Designing a Minibinder for a Bacillota (2Fe-2S) Ferredoxin Domain

A tyrosine on a short helix, with a leucine beside it, marks the binding site on this (2Fe-2S) ferredoxin domain-containing protein from Bacillota. The site also takes in a second helix, nearby loops and the edge of a sheet. All structures and changes in binding described here come from computation, not measurement.

Target sequence: MVTVQICVGSSCYLRGAPRIIDKLQELVADHGLSNRLILKGSFCLEQCTKGGVTLFINDDLLTGVRYEDIPELFASKILPAVKDVSG

Starting binder, 92 residues: PGFISRETVIAVLDKAEAKYKKEMEEATTSDDFLRVMREYRAEVEAAAEEAVAAAEENPEPEGGLTPEQFRALARGEGDFEEFFYENERRNS

Predicted starting complex, target first:
Amino acid sequence: MVTVQICVGSSCYLRGAPRIIDKLQELVADHGLSNRLILKGSFCLEQCTKGGVTLFINDDLLTGVRYEDIPELFASKILPAVKDVSG
Amino acid sequence: PGFISRETVIAVLDKAEAKYKKEMEEATTSDDFLRVMREYRAEVEAAAEEAVAAAEENPEPEGGLTPEQFRALARGEGDFEEFFYENERRNS
């Protein structure tokens, strides 16, 4: 099971965290991964930097994430992590 | 039409965050998280409409979001920094 935590605090909400969550859910559904990936919210990750949203993929911290980055991030970070679990 | 100040936007979001923080942290499944997120968004949307109505009664003409911009942010459809940055340049 892979866990993706998205910062949903005030700053990240205003930087587009809700639409990032929507896109991630679309990709999870499109790849049939609903049983292998958990989406969670988090607050005040203290890594909120200029121009982005902060998230974790399991223990990997990613900062400055934008909506347009999500397809590539999903393919490069999330899918590989899920494949290790599905094995 | 009245503009919504940066302070008002931040106050709306801070209040909604405080209200949903515990439920969000307690959500352990994607379904629970997504449900809590819908409620969180709905709270922000309702507060945004209240702020828009208040701004119409007491317009603050200096640097802020239009009603449409704040509604977009409440739906998760935008970037607060980009909206304020664009509006600040236009008003300068």

The binder's first helix lies against target Ser10 and Phe43, its second runs from target Leu39 to Tyr13, and its third and fourth meet target Tyr13 and Leu14. Every substitution is made in the binder and compared with the running best, initially the starting design.

Design 1. D14T and Y40F alter two hydrogen-bonding residues: binder Asp14 bonds to target Ser10, and binder Tyr40 to the backbone of target Val8. The design is level with the running best by the score and is not kept. Thr14 still bonds to Ser10, while Phe40 loses its bond but packs against target Val8, Tyr13 and Phe43. The ring may matter more than the hydroxyl.

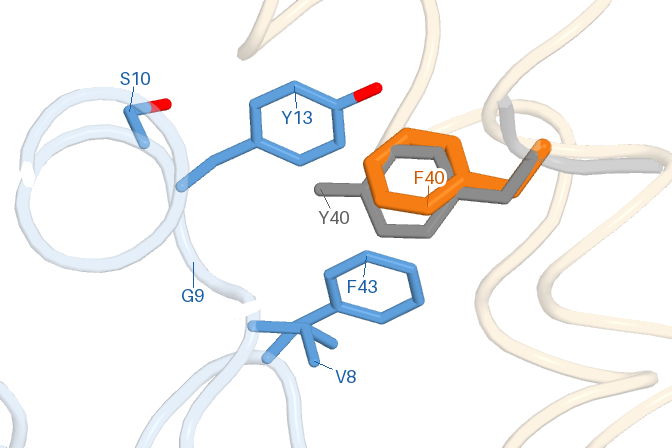
Y40F near target Val8, Tyr13 and Phe43, with the old side chain gray, the new one orange and target residues blue. The close-ups each come from a single predicted structure, whose polar contacts are dashed; some don't hold up in repeat predictions, and the text doesn't count them.

Design 2. Binder Ser30 hydrogen-bonds to the backbone of target Leu39, and binder Phe33 rests on target Ile21, Leu39, Lys40 and Gly41. Together, S30P and F33Y are expected to reduce affinity. Proline, which cannot donate a hydrogen bond, makes no lasting contact, and Tyr33 retains only Lys40. Either substitution could loosen this end of the second helix.

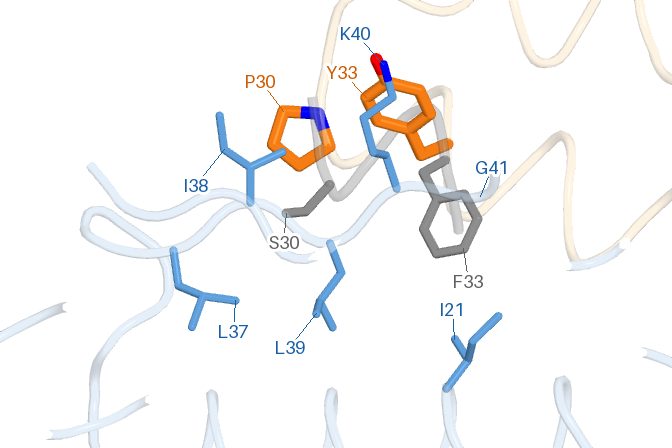
F33Y and S30P beside target Ile21, Leu39, Lys40 and Gly41.

Design 3. S30N, A74Y, G78D and F80L come together. Besides Ser30, they replace binder Ala74, which has a backbone hydrogen bond to target Tyr13; Gly78, which grazes target Leu14 to Gly16; and Phe80, which packs on target Leu14 and bonds to it backbone to backbone. The result is inferior by the score. Asn30 bonds to the backbones of target Leu37 and Leu39, but Tyr74 and Leu80 scarcely reach their partners, so the lost backbone bonds there are the likelier cause.

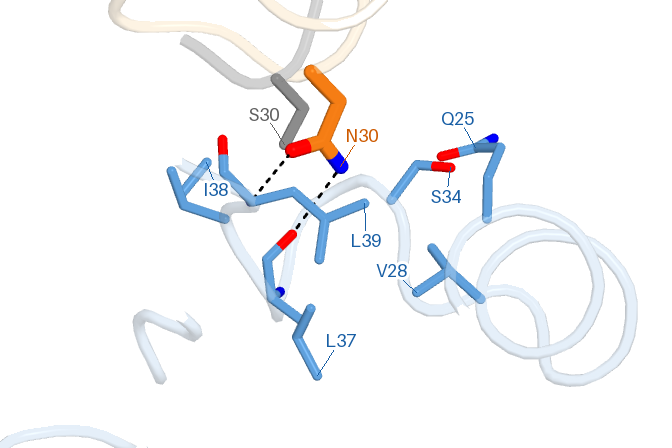
S30N near target Leu37, Ile38 and Leu39.

Design 4. L13Q changes a binder leucine lying on target Ser10, Tyr13 and Leu14. It is joined by E25D, at the fringe of target Phe43, and by S30A and F80N, at the bonds to target Leu39 and Leu14. Affinity is expected to fall. Gln13 packs against the same residues, but Asp25 loses touch and neither Ala30 nor Asn80 keeps its hydrogen bond, which may weaken both ends of the interface.

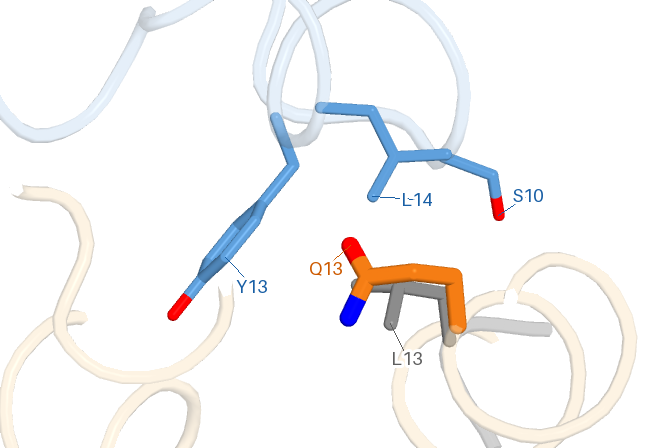
L13Q with target Ser10, Tyr13 and Leu14.

Design 5. L13Y, E17I, S30L and R41I replace binder Leu13 and three polar residues: Glu17 bonds to target Ser10, Ser30 to target Leu39, and Arg41 forms a salt bridge with target Asp22. By the score, the design is far inferior. No reliable binding arrangement is predicted, so contacts cannot explain the result, although removing three hydrogen-bonding side chains at once is a plausible cause.

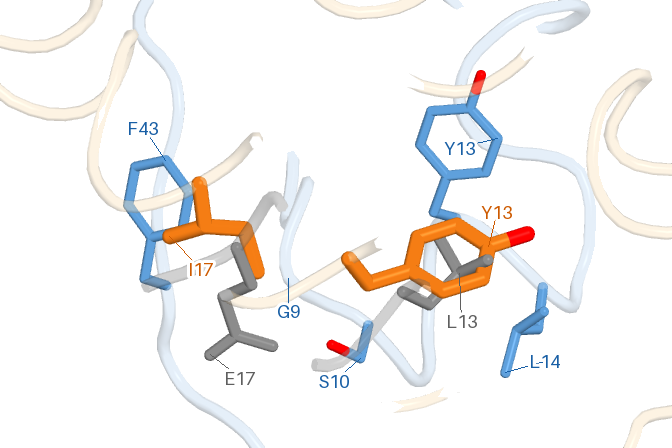
E17I and L13Y near target Ser10, Tyr13, Leu14 and Phe43.

Design 6. L13A and F80K replace two hydrophobic binder residues that touch target Leu14. Expected affinity is essentially unchanged, and the starting design remains the running best. Ala13 still touches target Ser10 and Leu14, while Lys80 preserves both the packing and the backbone bond to Leu14. Lysine's long aliphatic stem can apparently stand in for the ring.

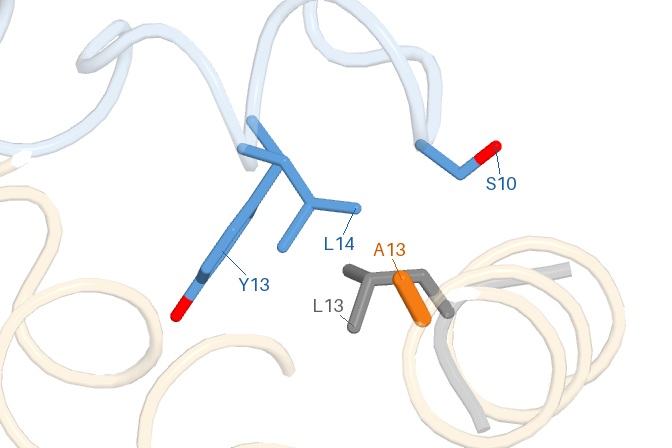
L13A next to target Ser10, Tyr13 and Leu14.

Design 7. E25N and L34M modify the rim, where binder Glu25 brushes target Phe43 and binder Leu34 leans on target Gln25. The score does not separate this design from the running best, which stays. Met34 additionally reaches target Ile21 and Asn25 remains marginal, suggesting that these edge positions have some latitude.

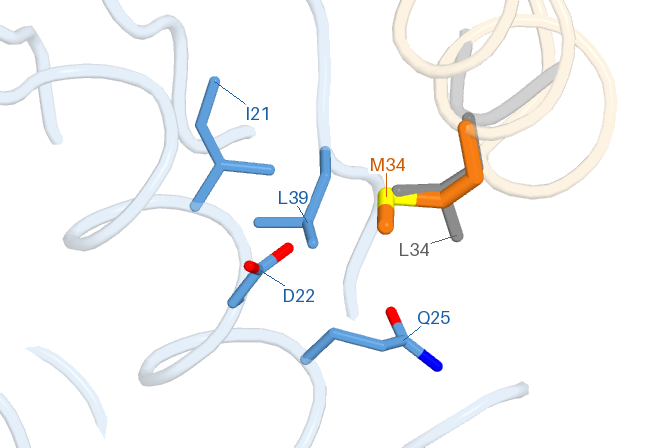
L34M near target Ile21 and Gln25.

Design 8. L13F enlarges the binder residue on target Ser10, Tyr13 and Leu14, and F33Y adds a hydroxyl to the ring over target Ile21 and Leu39. The pair is expected to reduce affinity. Both keep their packing partners, but position 13 loses its backbone bond to Ser10 and binder Val9 leaves Leu14. Such losses also occur in neutral designs and explain little. Tyr33 is shared with design 2, hinting that a hydroxyl suits this largely nonpolar patch poorly.

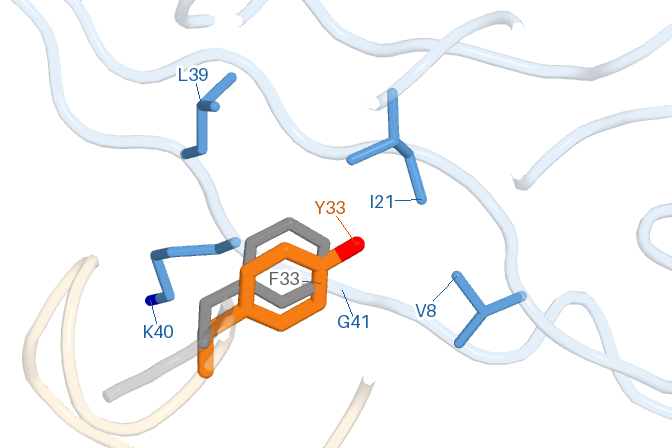
F33Y against target Ile21, Leu39, Lys40 and Gly41.

Design 9. Binder Leu73 packs on target Leu14, and binder Asp79 lightly touches target Leu14 and Arg15. With L73I and D79M, the design is comparable by the score and is set aside. Ile73 maintains the contact, as befits a similar hydrophobic side chain, while Met79 stays peripheral.

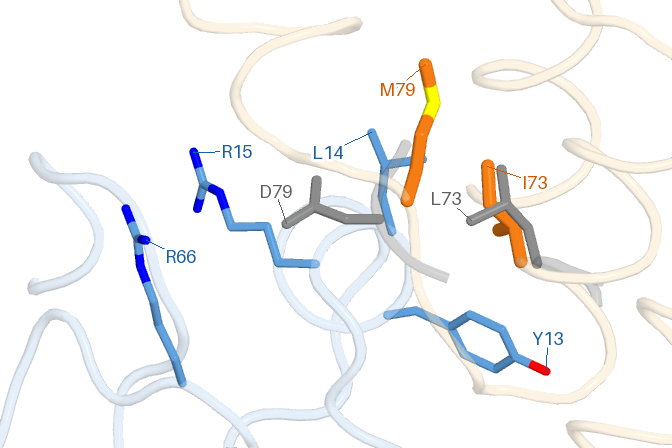
L73I and D79M near target Leu14 and Arg15.

Design 10. E17K, M24L, A27L and Y40R affect binder Glu17, bonded to target Ser10; Met24, on target Val8, Gly41 and Phe43; Ala27, just touching target Lys40; and Tyr40, on target Val8 and Tyr13. No appreciable change in affinity is expected, and none is retained. Lys17 gives up the Ser10 bonds but still packs on Phe43, as does Leu24, while Leu27 has no steady partner. Arg40 keeps the bond to the Val8 backbone and the contact with Tyr13. Long side chains seem able to cover this surface despite different charges.

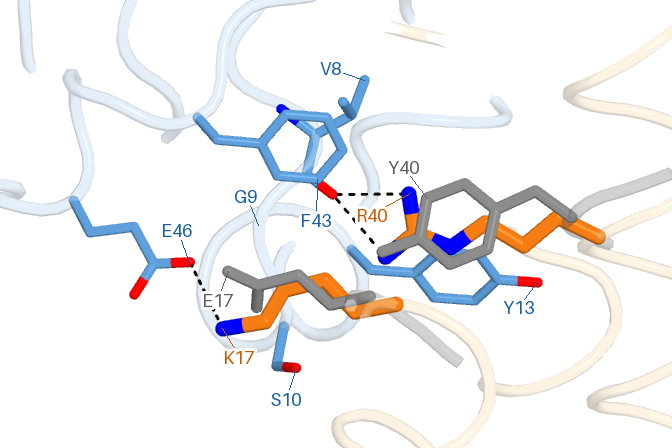
Y40R and E17K among target Val8, Ser10, Tyr13 and Phe43.

Design 11. L34I changes the binder's contact with target Gln25, and R41Q replaces the arginine that packs on target Tyr13 and Pro18 and pairs with Asp22. The design ties with the running best by the score and is not adopted. Ile34 still meets Gln25, while Gln41 keeps only Tyr13. The salt bridge appears dispensable, perhaps because water competes for both charges.

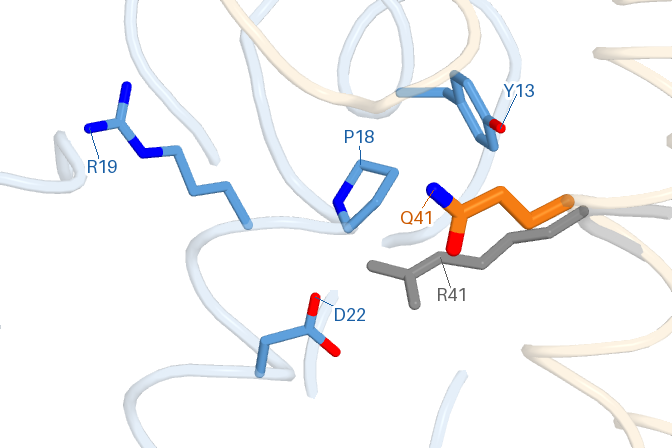
R41Q near target Tyr13, Pro18 and Asp22.

Design 12. E17Y replaces the binder glutamate bonded to target Ser10, and F33M the ring on target Ile21 and Leu39 to Gly41. Affinity is expected to hold steady, so the running best stands. Tyr17 trades its hydrogen bonds for packing on target Val8, Gly9 and Phe43. Met33 reaches all the ring's partners, suggesting that a flexible nonpolar chain also fits.

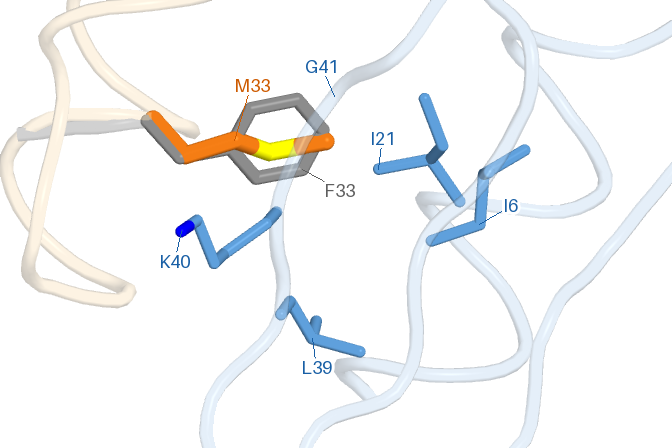
F33M with target Ile21, Leu39, Lys40 and Gly41.

Design 13. L13A and F33M are now combined, replacing the binder leucine on target Ser10, Tyr13 and Leu14 and the ring over target Ile21 and Leu39. This design is superior by the score and becomes the running best. Each new residue touches less, Ala13 losing Tyr13 and Met33 losing Gly41, but binder Glu17 gains packing on Ser10, and binder Asp79 and Phe80 on target Arg15. The smaller side chains may let the binder settle closer. Both previously appeared in neutral designs, so neither alone can be credited.

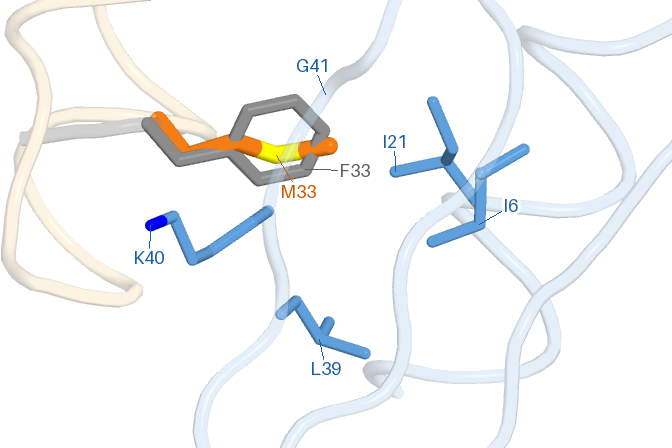
F33M beside target Ile21, Leu39 and Lys40.

Design 14. D14E, M24N, L34G and E77L are made on this new background. Binder Asp14 bonds to target Ser10, Met24 covers target Val8, Gly41 and Phe43, Leu34 meets target Gln25, and Glu77 skims target Arg19. A large reduction in affinity is expected. Asn24 retains only Phe43, the other three hardly touch the target, and binder Glu81 loses a salt bridge to target Arg15. Lost hydrophobic cover and a helix-weakening glycine are plausible causes.

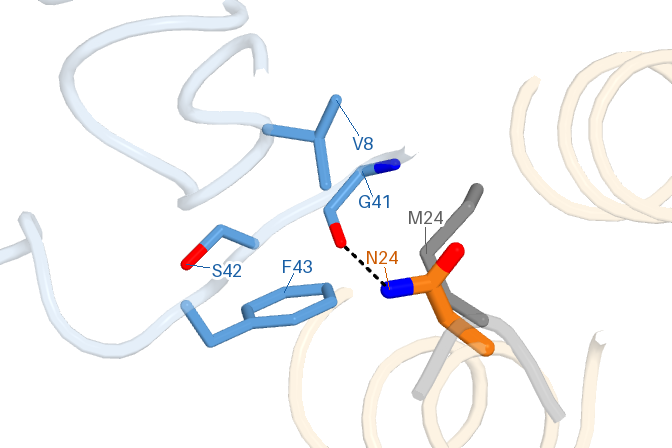
M24N near target Val8, Gly41 and Phe43.

Design 15. I10M, M33F, V44M and D79N change binder Ile10, which has no stable contact; Met33, on target Ile21, Leu39 and Lys40; Val44, on target Tyr13; and Asp79, on target Arg15. The combination is expected to enhance affinity, and all four carry forward into the running best. Met10 reaches target Leu14, the restored Phe33 adds target Ile6 and Gly41, and Met44 and Asn79 keep their partners. Binder Glu81 gains a bond to the backbone of target Gly51. Broader nonpolar packing probably helps, though no substitution is isolated.

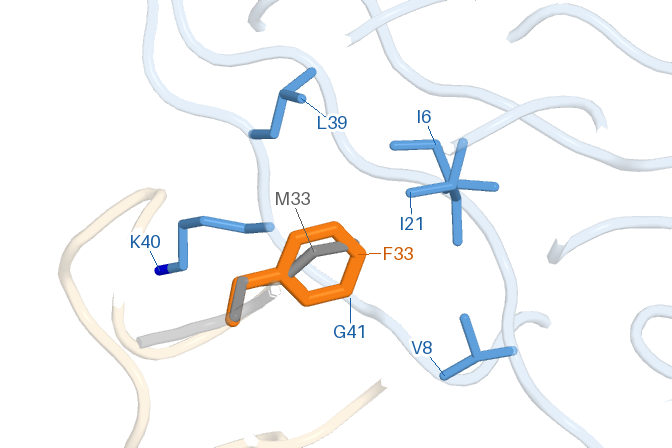
M33F against target Ile6, Ile21, Leu39, Lys40 and Gly41.

Design 16. L73F, G76L, N79E and F80Y alter the region around the binder's last loop. Leu73 touches target Leu14, Gly76 skirts target Tyr13 and Pro18, Asn79 meets target Arg15, and Phe80 covers target Ser11, Leu14 and Arg15. The design is markedly inferior by the score. Phe73 keeps Leu14 and Leu76 packs on Tyr13 and Pro18, but Glu79 and Tyr80 disengage. The backbone bonds from binder positions 74 and 80 and the Glu81 salt bridge disappear, suggesting that added bulk displaces the loop.

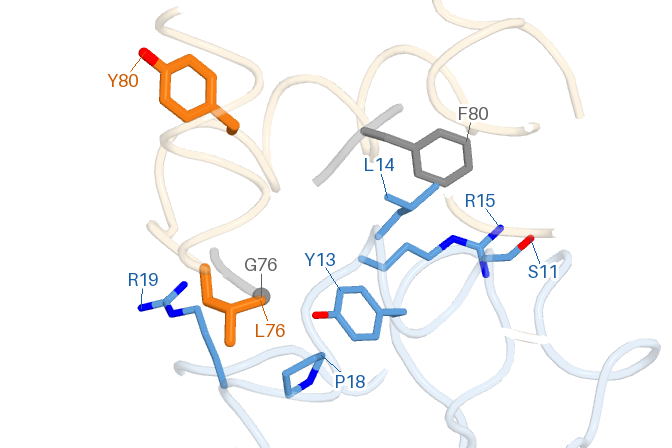
G76L and F80Y near target Tyr13, Leu14, Arg15 and Pro18.

Design 17. D14E lengthens the binder aspartate bonded to target Ser10, and K21R replaces a lysine lying on target Phe43. Expected affinity stays about the same, and neither is kept. Arg21 still packs on Phe43, while Glu14 loses the hydrogen bond. This tolerance suggests that the decline in design 14 came mainly from its other substitutions.

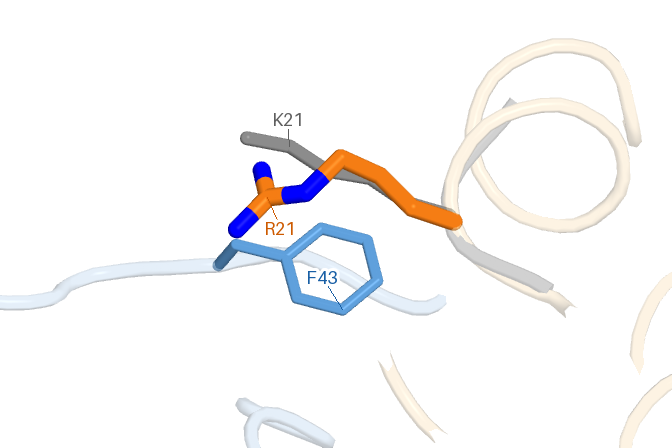
K21R beside target Phe43.

Design 15 is the best overall. It differs from the start by I10M, L13A, V44M and D79N, is superior to it by the score, and has a confidently predicted interface.

Final binder: PGFISRETVMAVADKAEAKYKKEMEEATTSDDFLRVMREYRAEMEAAAEEAVAAAEENPEPEGGLTPEQFRALARGEGNFEEFFYENERRNS

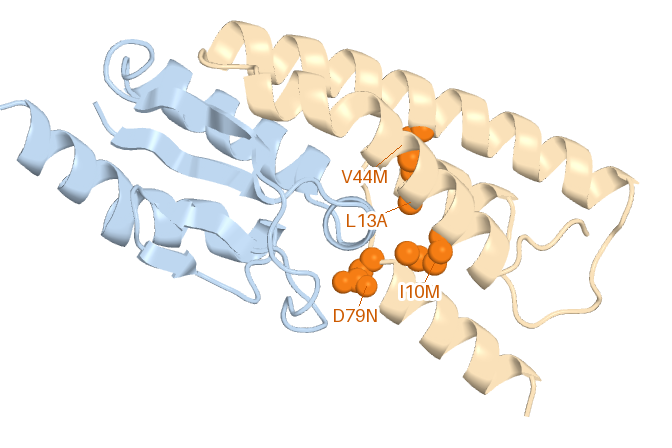
The final complex, with the target pale blue, the binder pale orange and side chains that differ from the start as orange spheres.

The predictions favor nonpolar cover around target Tyr13 and Leu14, supplied by binder Met10, Met44, Leu73 and Phe80, with a small alanine at position 13. They favor phenylalanine or methionine at binder position 33, over target Ile21 and Leu39, and a hydrophobic residue at 24, beside target Phe43. At the ends of the interface, they favor keeping Ser30's bond to the target Leu39 backbone and the backbone bonds of binder positions 74 and 80 to target Tyr13 and Leu14. Binder positions 14, 17, 21, 40 and 41 accept some variation. Tyrosine at 33, asparagine at 24, glycine at 34 and bulky replacements at 74 or 76 are best avoided, with the caution that each was tested only alongside other substitutions.